Client: This site on a bacterial STAS domain-containing protein mixes greasy side chains with polar and charged ones, across helices and loops. How does a binder cover the greasy parts without burying polar groups that have no partner?

Consultant: It has to match the surface in shape and chemistry, position by position. Every structure and effect on binding here is computed, judged from a modelled interface rather than measured.

Client: The target sequence is: MQKYQLPHHLTFNNIKVVYQEVVALIHQGDALEISFDYIDTPNTLCSAFILACIKVSKAHHKKIFFVHVPKGVFVLLEHQDLISVVEGYCS

The starting design, an 85-residue minibinder, is: QNLERFKRPFTLDFDGKLYTFRIIEGVLDPESRMVLYTVEYRGRIFRGVLYFNPDDPPPSREEIAYVVFLAVDGRVELIDEKEEQ

Predicted starting complex, target first:
């Protein structure tokens, strides 16, 4: 299983590059683990990123997992009614 | 205080596929740290809000458009399509 470590922040300035790197890894293997371990400022970009990655992984029949997701990200997902969509991908 | 309004049709390359969408109305409000949007995508209208943290630099129109697309496209593909079935 390949692993990708997110930077300390997802921002409007870096999310395109981060997403492009993740997509490349999705294509290289059967499964990808994405770590939120360093994320210290959760924001709504985190939820958008999670959805985009799930979409790409499903389109190519790959497995994706998000680990160490902060409570703040889950609060944002709940407010957006997205918990059911991300269930099973987060641990 | 410093509201920025923008409208822009644009095309994004995601995962080797081209996606076209149009921001009908977008408003950046730095005081509230919000981007409010109304977007046309795949013949449908989506409205919403994105928040950014106090430490985030002010995003450009292109950066906002990219994030708005990520938010809208995921909702269309993962939520709305399943609920329509």
């Amino acid at each position: 299983m390949q692993k990708y470590q997110l930077p300390h922040h997802l921002t409007f300035n870096n999310i395109k590059v981060v997403y492009q790197e993740v997509v490349a890894l999705i294509h290289q293997g059967d499964a990808l683990e994405i770590s939120f371990d360093y994320i210290d400022t959760p924001n709504t970009l985190c939820s958008a990123f999670i959805l985009a990655c799930i979409k790409v992984s499903k389109a190519h029949h790959k497995k994706i997992f998000f680990v160490h997701v902060p409570k703040g990200v889950f609060v944002l997902l709940e407010h957006q009614d997205l918990i059911s969509v991300v269930e099973g991908y987060c641990s | 205080q410093n509201l920025e309004r923008f409208k822009r049709p644009f095309t994004l390359d995601f995962d080797g596929k081209l996606y076209t969408f149009r921001i009908i109305e977008g408003v950046l409000d730095p005081e509230s740290r919000m981007v409010l949007y109304t977007v046309e995508y795949r013949g449908r209208i989506f409205r919403g809000v994105l928040y950014f943290n106090p430490d985030d630099p002010p995003p450009s129109r292109e950066e906002i458009a990219y994030v708005v697309f990520l938010a809208v496209d995921g909702r269309v593909e993962l939520i709305d399509e399943k609920e329509e079935q």

Each trial is compared with the parent, the best design so far. What happens on changing the binder's glutamate 63 to valine?

Consultant: Glu63, in the binder's helix, rests against target Phe12 and hydrogen-bonds to target Asn13. The change gives a large predicted loss, and no reliable bound arrangement emerges. Valine is shorter, cannot make that hydrogen bond and suits helices less well; any of these may matter.

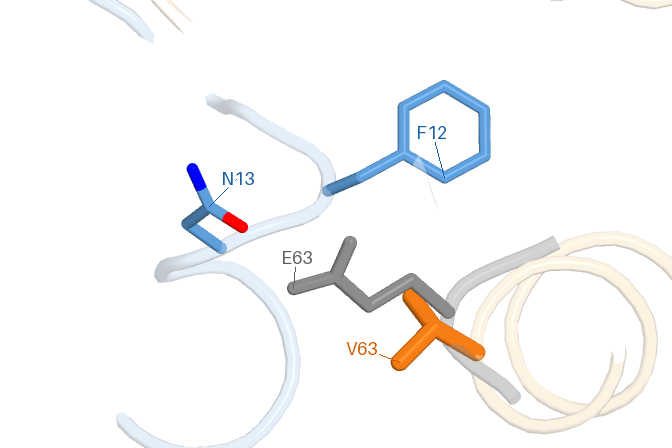
Glutamate 63 to valine near target Phe12 and Asn13, with the old side chain gray, the new one orange and target residues blue. Dashes in these pictures mark polar contacts in a single prediction; the description keeps to bonds found in a majority of the models.

Client: What about alanine 71 to isoleucine?

Consultant: Ala71, in the same helix, only grazes target Ala48. Computed binding goes up, and this becomes the parent. Ile71 sits firmly against Ala48, probably filling space that a methyl group leaves empty. Elsewhere, binder Arg75 gains a hydrogen bond to the backbone of target Gln80 and binder Phe14 reaches target Lys55, while binder Ile64 leaves target Phe12.

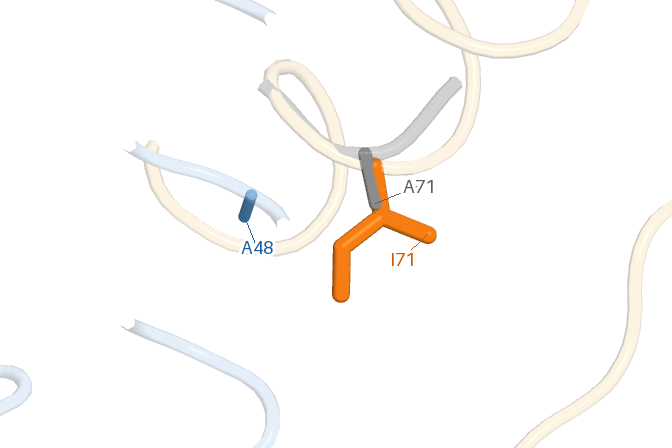
Alanine 71 to isoleucine beside target Ala48.

Client: And proline 58 to valine?

Consultant: Pro58 lies in a binder loop with no lasting target contact. The change is predicted to be neutral, so the parent stays. Valine makes no lasting contact either, which probably explains the indifference, although binder Ile64 returns to target Phe12.

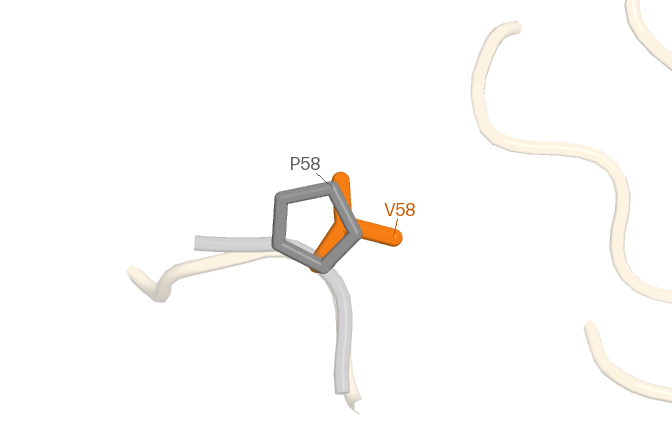
Proline 58 to valine, with no target residue close enough to draw.

Client: How does phenylalanine 14 to methionine fare?

Consultant: Phe14, on the binder's first strand, touches target Tyr19, Ala52 and Lys55. The modelled interface holds about level, and the change is set aside. Methionine keeps only the Tyr19 contact, suggesting that a flexible hydrophobic chain covers enough of this patch.

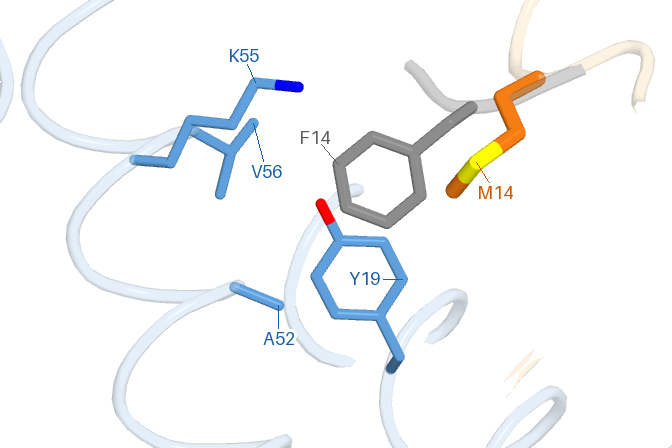
Phenylalanine 14 to methionine among target Tyr19, Ala52, Lys55 and Val56.

Client: The binder has its own Tyr19. What about tyrosine 19 to lysine?

Consultant: That residue, on the second strand, hydrogen-bonds to target Lys55. Computed binding hardly moves, and the parent stands. The new lysine has no stable contact with the target, so the hydrogen bond seems dispensable, perhaps because water can replace it.

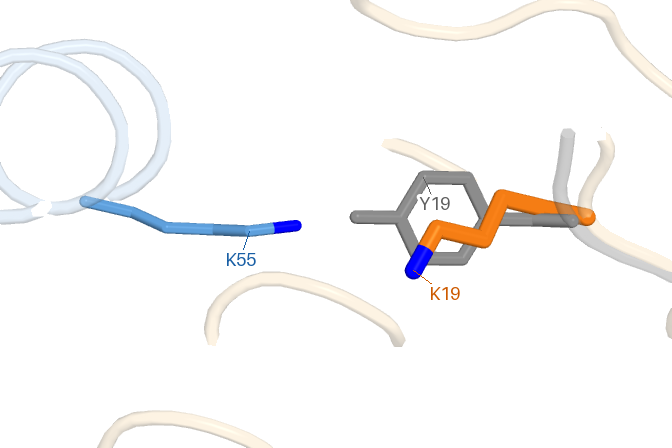
Binder tyrosine 19 to lysine near target Lys55.

Client: What does leucine 50 to arginine do?

Consultant: Leu50, on the binder's fourth strand, leans on target Phe12. This is expected to hurt badly. The binder has no trustworthy placement, so new contacts cannot be read. A long, charged side chain is probably hard to accommodate at this hydrophobic contact.

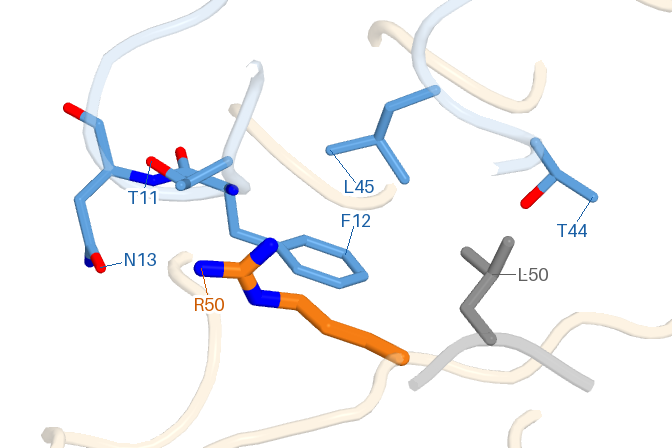
Leucine 50 to arginine, laid onto the parent's pose, with target Thr11, Phe12, Asn13, Thr44 and Leu45.

Client: Suppose glutamate 63 to threonine comes together with aspartate 73 to glutamine?

Consultant: Glu63 meets target Phe12 and Asn13, and Asp73, further along the binder's helix, forms a salt bridge with target Lys55. The pair is predicted to be strongly deleterious, leaving the binding mode uncertain. Both changes remove a negative charge, and their effects cannot be separated, though the valine result makes position 63 a suspect.

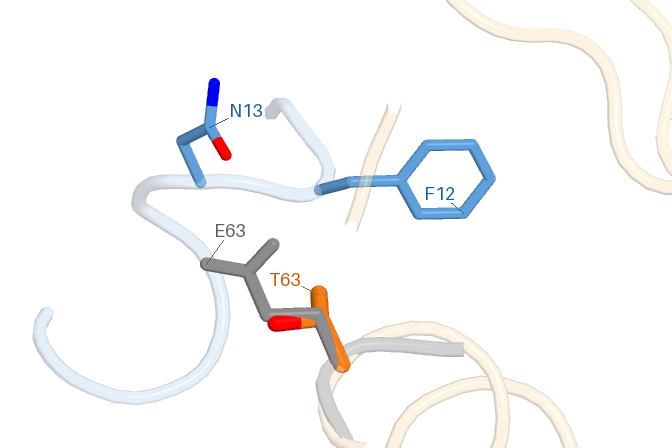
Glutamate 63 to threonine near target Phe12 and Asn13.

Client: And tyrosine 66 to aspartate?

Consultant: Tyr66 extends from the binder's helix onto target Ile15 and Lys16. The modelled interface deteriorates sharply, and no dependable complex forms. Aspartate might seem a good partner for Lys16, but it likely cannot replace a broad ring covering nonpolar surface.

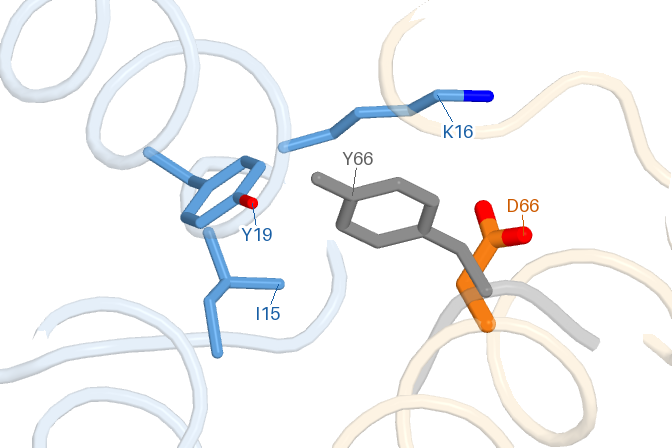
Tyrosine 66 to aspartate near target Ile15, Lys16 and Tyr19.

Client: What about aspartate 15 to proline?

Consultant: Asp15, in a binder loop, hydrogen-bonds to target His60. The prediction shows neither gain nor loss, so Asp15 stays. Proline makes no persistent contact, and binder Tyr19 loses its bond to target Lys55. Both bonds appear to contribute little.

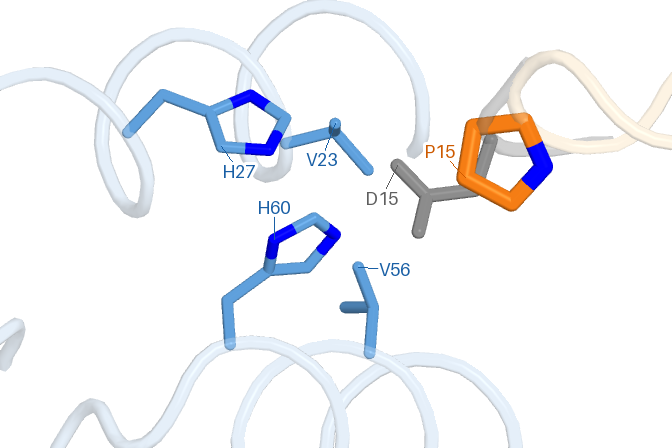
Aspartate 15 to proline near target Val23, His27, Val56 and His60.

Client: And aspartate 15 to serine?

Consultant: The same bond to target His60 is at stake. Computed binding is about the same, and the parent is kept. Serine finds no regular partner, and binder Phe14 and Tyr19 both let go of target Lys55. With such different replacements tolerated, this loop position looks permissive.

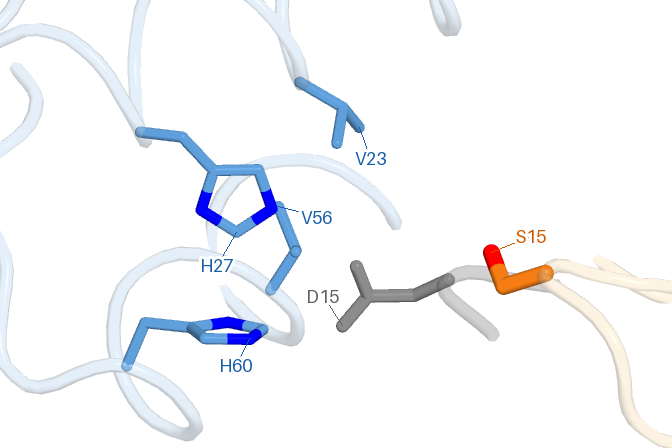
Aspartate 15 to serine near target Val23, His27, Val56 and His60.

Client: How about aspartate 56 to histidine with valine 67 to threonine?

Consultant: Asp56, in a binder loop, just brushes target Thr11 and Asn13, while Val67 in the helix nestles against target Phe12 and Leu45. Together the changes give a predicted loss. His56 reaches Thr11, but Thr67 only skims its target neighbours, and binder Leu50, Tyr66 and Leu70 each lose contact at one spot, although binder Tyr51 gains at target Thr44 and Leu76. A hydroxyl in a greasy pocket is a plausible cause, but neither change is tested alone.

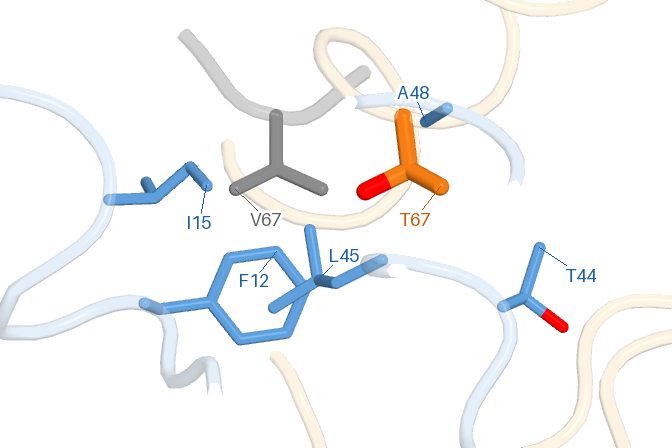
Valine 67 to threonine among target Phe12, Ile15, Thr44, Leu45 and Ala48.

Client: What about valine 67 to phenylalanine?

Consultant: Again the starting point is valine against target Phe12 and Leu45. Computed binding goes down. Phe67 keeps both and adds target Ala48, but the binder shifts: Leu50 moves from target Phe12 to Thr44, and Tyr66 leaves target Ile15 and Lys16. The ring is probably too bulky, making contacts at its neighbours' expense.

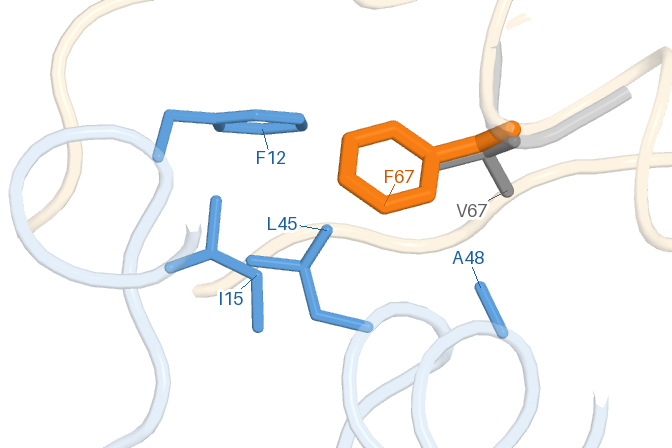
Valine 67 to phenylalanine, with the old binder laid onto the new pose, among target Phe12, Ile15, Leu45 and Ala48.

Client: And glutamate 63 to lysine?

Consultant: Glu63 supplies its contact with target Phe12 and its hydrogen bond to Asn13. A large predicted loss follows, with no credible docking. Lysine is long and comfortable in helices, so those qualities are not enough. Since every replacement here fares badly, the carboxylate itself may matter.

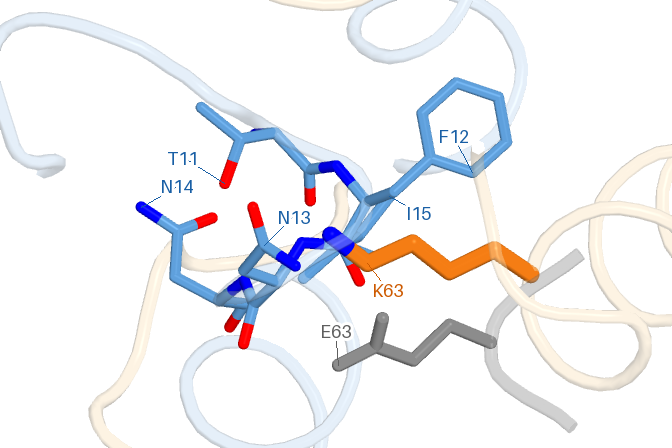
Glutamate 63 to lysine, laid onto the parent's pose, with target Thr11, Phe12, Asn13, Asn14 and Ile15.

Client: What does valine 67 to proline do?

Consultant: Val67 sits within the binder's helix, facing target Phe12 and Leu45. The change is predicted to be severely deleterious, and the binder's position becomes unreliable. Proline lacks the backbone hydrogen a helix needs, so it may distort the segment that carries much of the interface.

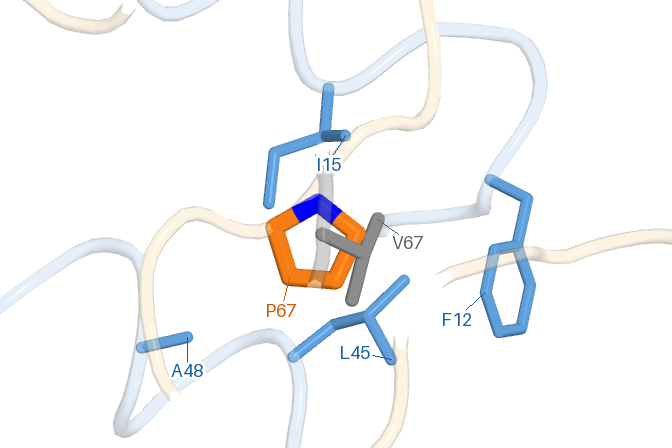
Valine 67 to proline, laid onto the parent's pose, with target Phe12, Ile15, Leu45 and Ala48.

Client: And tyrosine 66 to tryptophan?

Consultant: Tyr66 covers target Ile15 and Lys16. The modelled interface improves greatly, making this the parent, with Ile71 retained. Trp66 lies against target Lys16 and Tyr19. Binder Asp15 gains a hydrogen bond to that Tyr19 involving the backbone, and binder Val35 meets target Phe12, while binder Leu78 and Ile79 lose some contact. The larger ring likely buries more nonpolar surface, consistent with aspartate's poor showing here.

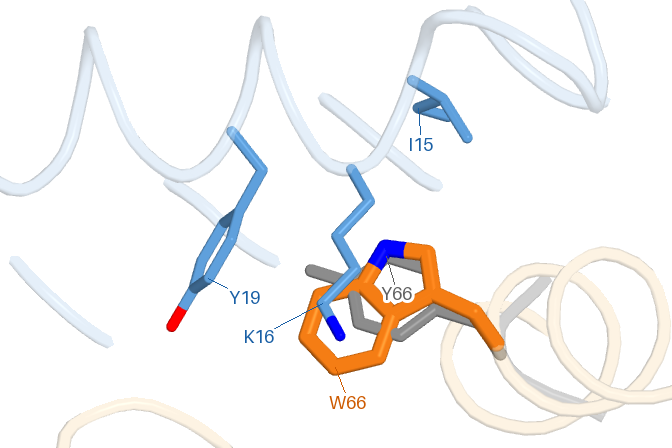
Tyrosine 66 to tryptophan beside target Ile15, Lys16 and Tyr19.

Client: What about leucine 50 to alanine with glycine 74 to alanine?

Consultant: In this parent, Leu50 touches target Phe12 and Thr44, and Gly74, in the binder's helix, scarcely reaches target Leu51. The pair brings a predicted gain and is carried forward. Ala50 keeps only Thr44, while Ala74 meets target Leu51 and Leu82. The binder shifts, and its Tyr51 forms backbone hydrogen bonds with Thr44, while Asp15 gives up its bonds to target Tyr19 and His27. Less bulk at 50 may let the strand approach, and a methyl at 74 may fill a gap and steady the helix, but neither change can be credited alone.

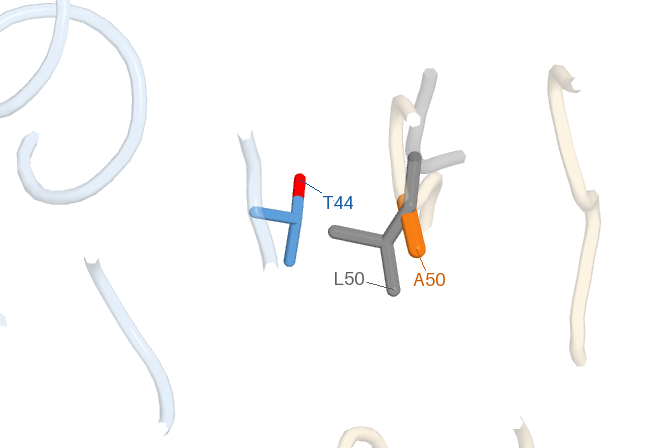
Leucine 50 to alanine beside target Thr44, with the old binder laid onto the new pose.

Client: And glutamate 77 to valine?

Consultant: Glu77, in the binder's helix, has no sustained target contact in this parent. The change is expected to hurt a great deal, so it is dropped. Valine makes no such contact either. Elsewhere, binder Trp66 trades target Ala48 for Ile15, and binder Asp15 and Tyr19 loosen from target His60 and Lys55. The contacts do not explain so large a loss.

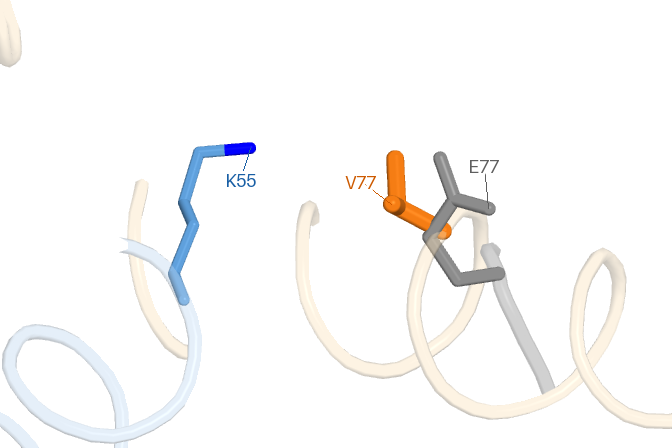
Glutamate 77 to valine near target Lys55.

Client: Which design is best overall?

Consultant: The one combining Ala50, Trp66, Ile71 and Ala74. It shows a large predicted gain over the start, and its interface is modelled with confidence, though real binding is unknown.

Its sequence is: QNLERFKRPFTLDFDGKLYTFRIIEGVLDPESRMVLYTVEYRGRIFRGVAYFNPDDPPPSREEIAWVVFLIVDARVELIDEKEEQ

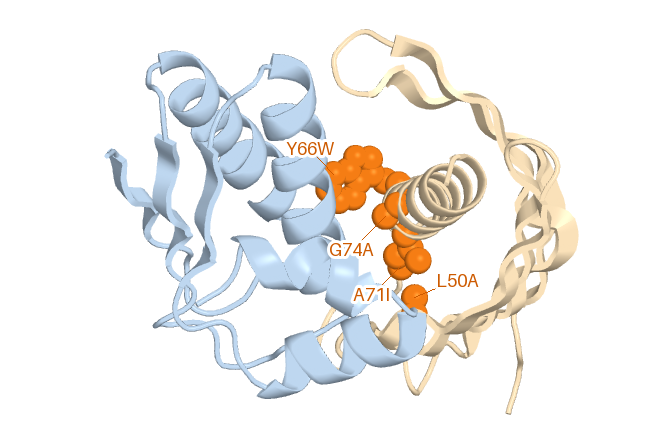
The final complex, with the target pale blue, the binder pale orange and side chains that differ from the start as orange spheres.

Client: So what does this target want from a binder?

Consultant: The predictions favor a helix with well-sized hydrophobic side chains. That means a large aromatic at binder position 66, which in the final pose lies over target Leu45, Ala48 and Ala52, and a compact valine at 67 against target Phe12 and Ala48. Binder Leu70 covers target Ala48, Leu51 and Ala52, and isoleucine at 71 ends up beside target Gln80. Alanines at 50 and 74 are favored as a pair, with the backbone of binder Tyr51 bonded to target Thr44.

Glutamate is favored at binder position 63, although only its contact with target Phe12 persists in the final model, and at 77, for unclear reasons. Binder Asp73 and Arg75 form salt bridges with target Lys55 and Asp81, but their separate worth is untested. Binder positions 14, 15, 19 and 58 tolerate the replacements tried.

The predictions disfavor arginine at binder position 50, aspartate at 66, valine or lysine at 63, valine at 77, and proline, a bulky ring or possibly a polar group at 67.